# A nanobody at a methionine-bearing surface of a bacterial GTP pyrophosphokinase

A methionine sits on a helix of this bacterial GTP pyrophosphokinase, its flexible, nonpolar side chain flanked by an aspartate and an arginine. The binder that faces it is a nanobody of 112 residues. Every structure and every statement about binding here comes from computation, and nothing has been measured.

The target sequence, which may cover one domain of the enzyme: MLSKAIGIATNAFQGVIDAKGNPYIDHAMRVMSKMDTEEEKIIAVLHDVVEDTEMTLHELQEAGFSRTVLETIGMLTKKPDMKYFDYIEDIHSSELASKIKIAEIEDNQDIMRVRKMSFQTYTAAERVKKTLAILRDEGSGGKF

The starting nanobody: EVQLVESGGGLVQAGGSLRLSCVASGINSDLDSMAWYRQPPGNERDWVATIYYGETFYADSVKGRFTVSRDNAKNTLYLQMNSLEPEDTATYYCWDLSRNIWGQGTLVTVSS

Computed backbone of the complex, before any changes:
Amino acid sequence: MLSKAIGIATNAFQGVIDAKGNPYIDHAMRVMSKMDTEEEKIIAVLHDVVEDTEMTLHELQEAGFSRTVLETIGMLTKKPDMKYFDYIEDIHSSELASKIKIAEIEDNQDIMRVRKMSFQTYTAAERVKKTLAILRDEGSGGKF
Amino acid sequence: EVQLVESGGGLVQAGGSLRLSCVASGINSDLDSMAWYRQPPGNERDWVATIYYGETFYADSVKGRFTVSRDNAKNTLYLQMNSLEPEDTATYYCWDLSRNIWGQGTLVTVSS
């Protein structure tokens, strides 16, 4: 299943670049490389496919990915009408989704932090700091 | 200036083998994040295989028949293609994922 996930992500992100010309597939592969289990790696490489491409959760279901994979990708896909911190609280309810989201944020910090902090506002930096504090400090396992 | 040049394509009978090469010029480091794509006549480019920091991944249609390898000393990526079938007919491209650089392609034709 991991090879299938990589092929899907690679095809879906073909020609997809951020505003700075960086290939999205490279980000997806870096986040995947930070994961430990095959399930985590599958979710990591696919984590933005629904949000940033024309691929749908239904198409991923037809490809044979597990319910856990599909649900976690769904949690990681922010809906347009959802407030940012409500989205983060939903992610925090899942250890698996939290692990993926933290790795995504850390990759963004590692690759673009130095050259692009002058473009970002102080508010954006504080949002990232608050996000990581939520995802790291309250632990996984959430509701009981 | 970084360039990728594919070679090794040609006409081959079904059941045969070919070895494609992708030589990177202007790169002084290992080819860590590379992929092979193919474009069948009249169709879109399809993913074939990826090598990422020593790990290899293959499309289901080529798994067990195709092997990606690299020679760091020659700055060259290889695609060994065995048990070729007519549906493998395509122009084959290498792609550097992290630099977003494509080669010009090499044509493979599998007859009968």

Residues are numbered sequentially along each chain, without an antibody numbering scheme.

In the starting model, the methionine, target M29, lies against Y52 of the nanobody's CDR2 loop, while F57 in the same loop covers target L2 and I6. From CDR3, W95 and L97 meet target I25, and N100 meets P23. Framework residues Y37, W47 and W102 together reach target G7, T10, N11 and Q14. Each round makes one substitution in the current lead, the best design so far, and is judged against it.

## The helical face around I25 and M29

The first round substitutes Y52T in CDR2, and the modelled interaction becomes much weaker. Tyrosine lays its ring against target M29, whereas the threonine variant cannot be placed reliably on the target. Aromatic rings are common partners for methionine, and a short, branched side chain probably cannot supply the same surface.

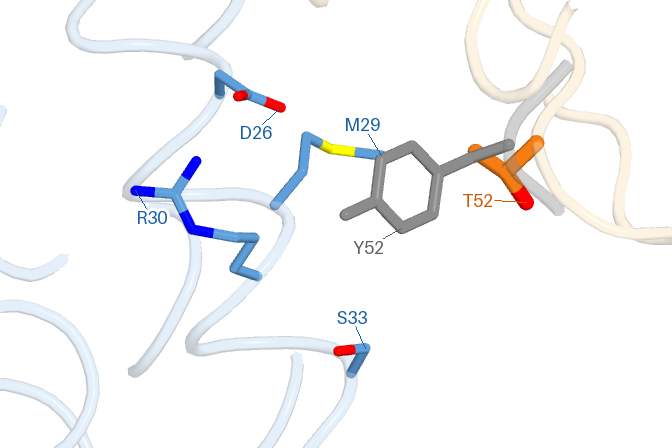
Y52T, overlaid on the earlier design's pose near target D26, M29, R30 and S33, with the old side chain gray, the new one orange and target residues blue. The close-ups each come from a single predicted structure, whose polar contacts are dashed; some don't hold up in repeat predictions, and the text doesn't count them.

With Y52S, predicted affinity is far lower. Serine retains a hydroxyl group but has almost no nonpolar surface to offer target M29, and again no dependable binding geometry emerges. A hydroxyl close to the backbone appears to be no replacement for the ring.

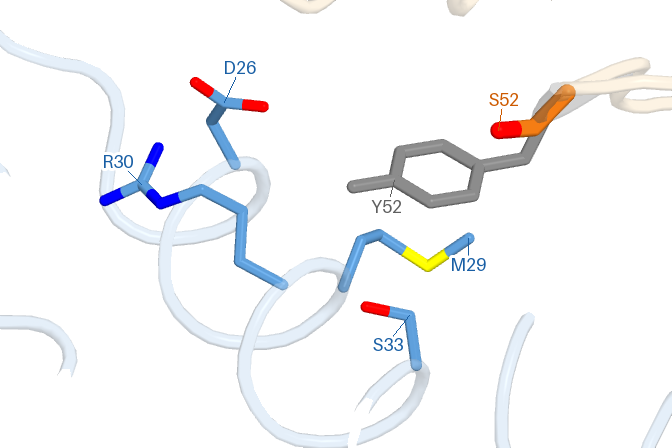
Y52S, overlaid on the earlier design's pose, beside target D26, M29, R30 and S33.

The next round makes W95E in CDR3, which greatly weakens the modelled interaction. The tryptophan rests on target I25; with glutamate, the position of the whole nanobody becomes uncertain. A plausible reason is that a broad hydrophobic contact gives way to a carboxylate, which is costly to strip of water beside an isoleucine.

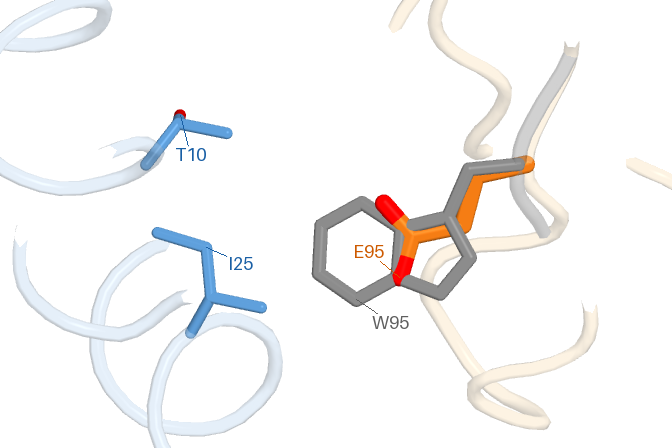
W95E, overlaid on the earlier design's pose, with target T10 and I25.

Back in CDR2, Y52W gives a much lower predicted affinity. The tyrosine's contact with target M29 has no trustworthy counterpart, because this variant also lacks a well-defined placement. Aromatic character alone is evidently insufficient, and the larger indole may not fit the space that holds a single ring.

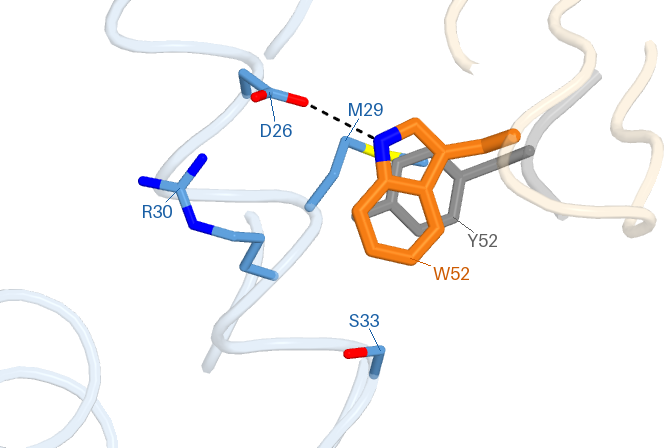
Y52W and target residues D26, M29, R30 and S33.

One position along, Y53R strengthens the modelled interaction. This CDR2 tyrosine makes no consistent contact with the target, but arginine donates a hydrogen bond to target S33. Its long, flexible side chain seems to reach a polar partner that the stiffer tyrosine leaves unused. The Y53R design becomes the current lead.

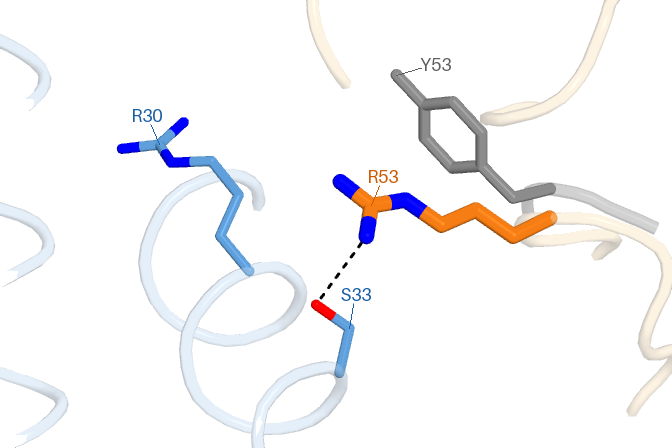
Y53R with target R30 and S33.

Predicted affinity is higher with the next substitution, Y52F. Phenylalanine keeps the contact with target M29 and adds one with R30. Nanobody R53 now also lies against target R30, although this brings like charges close, and W95 gains a contact with target Q14. Removing the hydroxyl may let a ring of the same size settle more closely against M29 and the hydrocarbon stem of R30. Y52F is carried forward alongside Y53R.

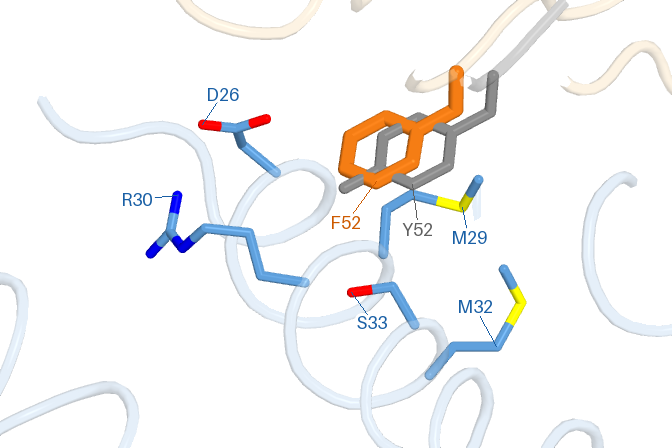
Y52F among target D26, M29, R30, M32 and S33.

## CDR3 near P23 and D26, and a position in CDR1

S98V, in CDR3, makes the modelled interaction weaker. Serine only grazes target P23 and D26, and valine does little more, brushing N22 as well. The losses lie elsewhere: nanobody Y37 gives up a hydrogen bond to the backbone of target N11, R53 leaves target R30, and W95 leaves target Q14. The branched side chain may shift the nanobody slightly while gaining no useful contact of its own.

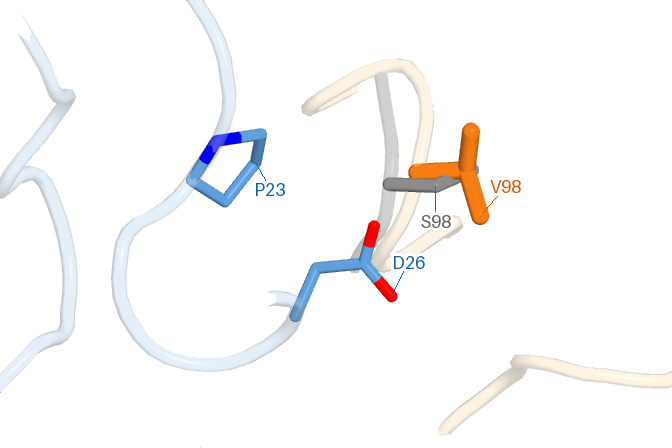
S98V beside target P23 and D26.

The neighbouring substitution L97F raises predicted affinity. Leucine reaches only target I25, whereas phenylalanine spans I25, D26 and M29, and nanobody N100 regains its starting contact with target P23. The wider, flat side chain probably fills this surface more completely, and it gives M29 another aromatic partner. The current lead now carries Y53R, Y52F and L97F.

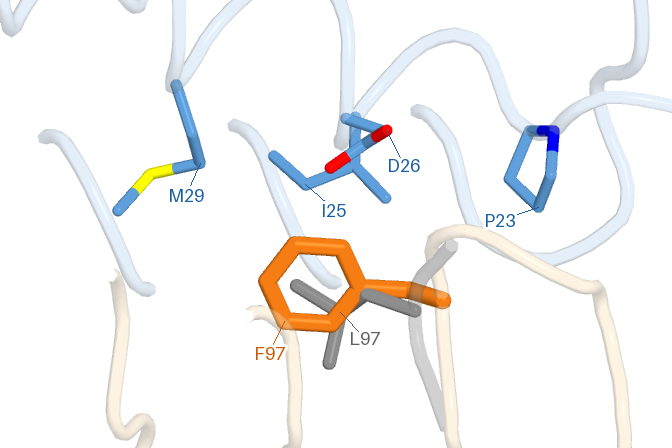
L97F with target P23, I25, D26 and M29.

In CDR1, D30N leaves predicted affinity essentially unchanged. Neither aspartate nor asparagine holds a contact with the target, so removing the charge here seems to matter little. Nanobody N100 loses its contact with target P23, which suggests that this contact is not decisive by itself. The current lead keeps D30.

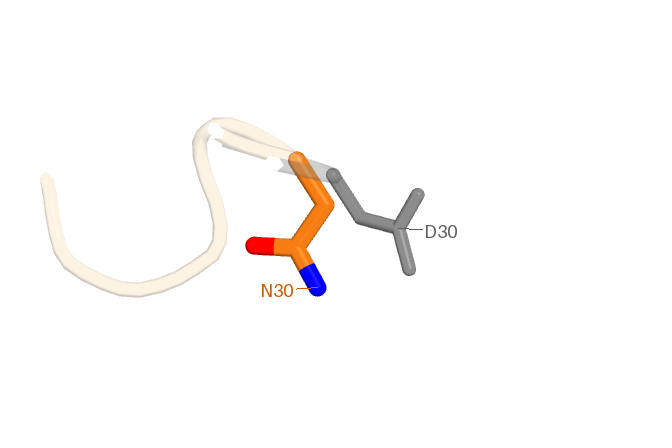
D30N, with no target residue close enough to be drawn.

Returning to CDR3, F97N produces a far weaker modelled interaction. Asparagine still meets target I25 but no longer covers D26 or M29, and N100 again parts from target P23. A small polar amide is probably a poor exchange for a ring that shields nonpolar surface across the helix.

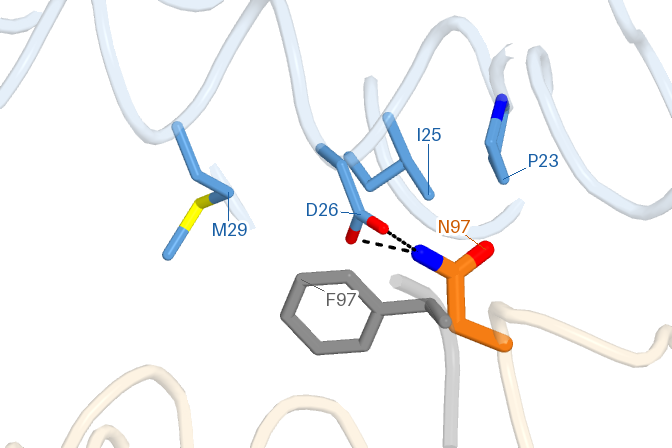
F97N alongside target P23, I25, D26 and M29.

Predicted affinity drops steeply with S98D. In the current lead, this serine makes only glancing contact with target N22, P23 and D26. Aspartate puts a negative charge close to that of D26, so repulsion is the likely cause. Even a position that contributes little contact can be restricted by the charge across from it.

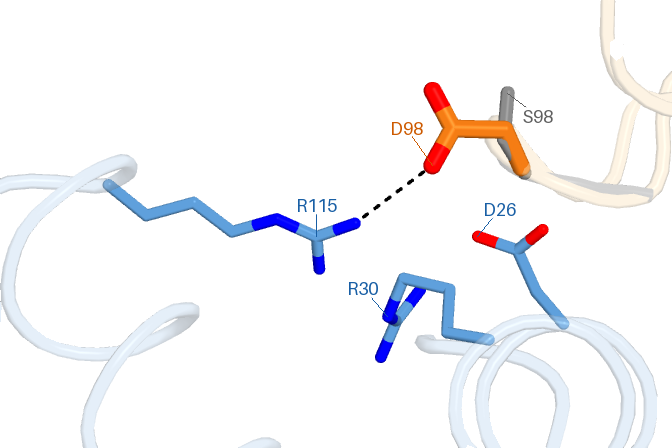
S98D with target D26, R30 and R115.

## The surface from L2 and I6 across to M29

F57S, in CDR2, makes the modelled interaction much weaker. In the current lead, the phenylalanine bridges target L2, I6 and M29, while serine retains only I6. The ring appears to tie together hydrophobic side chains from separate stretches of the target, a span that serine is too short and polar to cover.

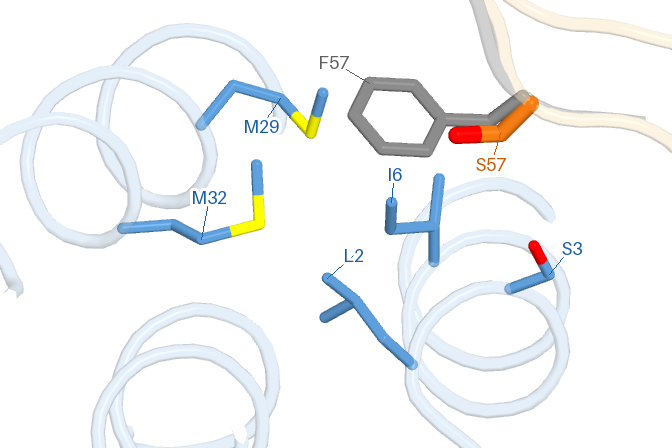
F57S near target L2, S3, I6, M29 and M32.

The round with F52E yields a far lower predicted affinity. Phenylalanine lies against target M29 and R30, but the glutamate variant has no reliable placement. Although a carboxylate could in principle pair with R30, the result suggests that this possibility does not make up for losing the ring beside the methionine.

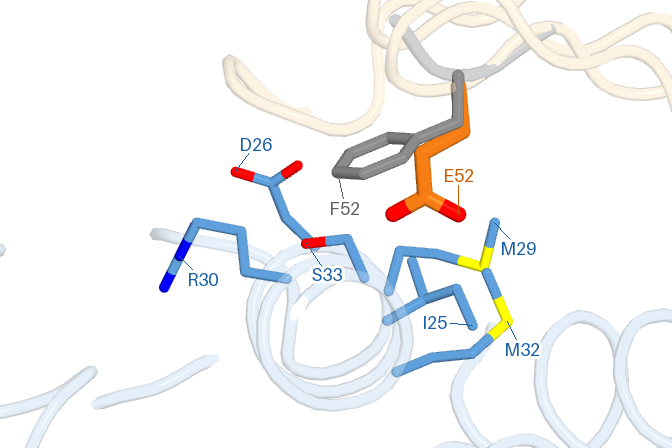
F52E, overlaid on the earlier design's pose, among target I25, D26, M29, R30, M32 and S33.

On the CDR3 side of the methionine, F97V sharply weakens the modelled interaction. Valine touches target D26 but loses both I25 and M29, and a new hydrogen bond from nanobody S98 to D26 does not compensate. Hydrophobicity seems to be of little use here without enough reach.

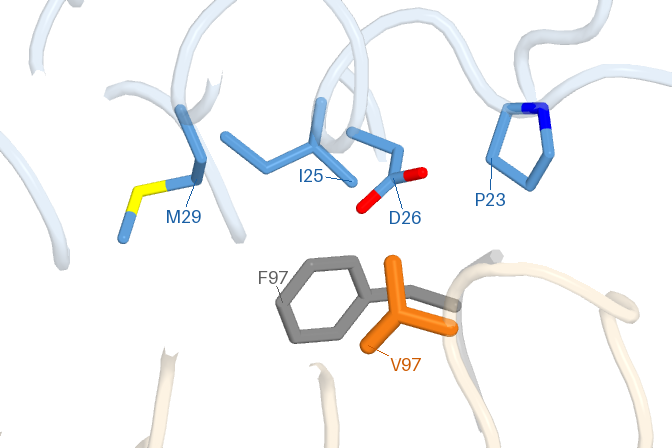
F97V with target P23, I25, D26 and M29.

For F97W, predicted affinity is much lower. Tryptophan keeps the contact with target I25 and donates a hydrogen bond to D26, but it loses M29. Nanobody T50 gains a contact with target I6, while the nanobody's own S33, in CDR1, loses its hydrogen bond to D26 and N100 leaves target P23. The indole may be too bulky to lie as phenylalanine does. Of the residues tried at 97, only phenylalanine reaches both I25 and M29.

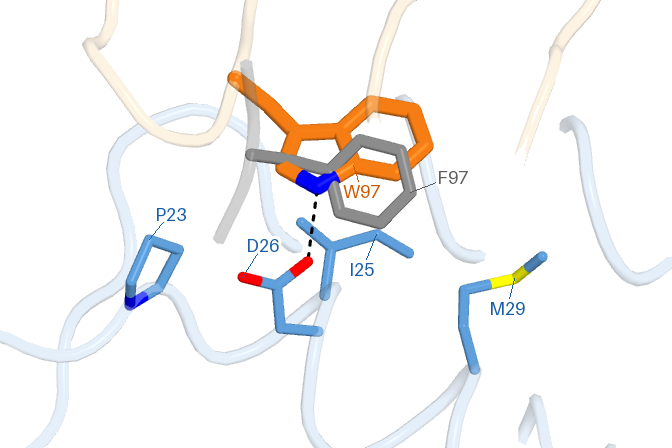
F97W beside target P23, I25, D26 and M29.

T50A, in CDR2, weakens the modelled interaction. Threonine lightly touches target I6, T10 and M29, and alanine holds no contact. Framework residues Y37 and W47 also stop resting against target T10, and N100 loses target P23. The threonine may act as a small space filler that helps to seat its larger neighbours, and it stays in the design.

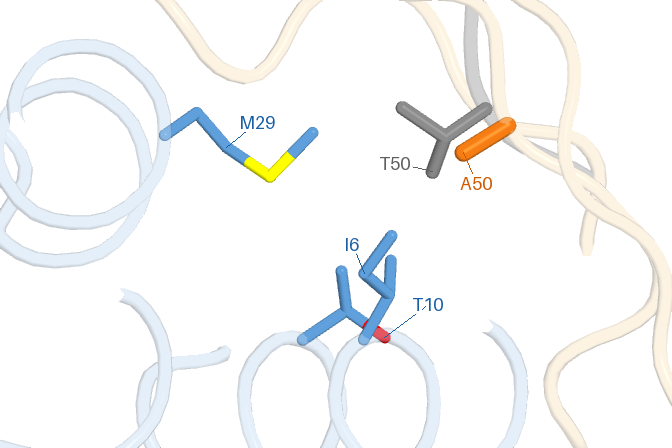
T50A with target I6, T10 and M29.

## The interface as a whole

The best design combines Y52F, Y53R and L97F. Its predicted affinity is far higher than that of the starting nanobody, and its interface is modelled with confidence.

Its sequence: EVQLVESGGGLVQAGGSLRLSCVASGINSDLDSMAWYRQPPGNERDWVATIFRGETFYADSVKGRFTVSRDNAKNTLYLQMNSLEPEDTATYYCWDFSRNIWGQGTLVTVSS

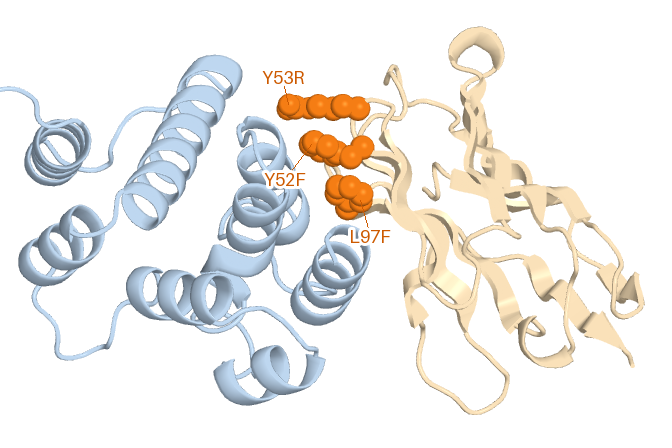
The whole final complex, with the target pale blue, the nanobody pale orange and the side chains that differ from the start shown as orange spheres.

The predictions favor a nanobody that surrounds target M29 with phenylalanines. F52 covers M29 and R30, F57 links M29 to L2 and I6, and F97 links it to I25 and D26. Size appears to matter as much as chemistry: tyrosine at 52 and leucine at 97 are workable but less favored, while tryptophan at either position greatly lowers predicted affinity. Nanobody W95 supplies further broad contact, against target Q14, P23 and I25.

Around this core, the predictions favor arginine at 53, which hydrogen bonds to target S33, a small neutral serine at 98, and threonine over alanine at 50. The best model also has nanobody S33 hydrogen bonded to target D26, Y37 bonded to target N11 and the T10 backbone, W47 against target G7 and T10, and W102 against target Q14, though no round tests these positions directly.

The substitutions to avoid, by these predictions, are short or polar side chains in place of the rings, oversized rings beside the methionine, and negative charge at nanobody positions 52, 95 or 98. An added hydrogen bond to target D26 does not appear to repay the loss of close nonpolar contact with M29.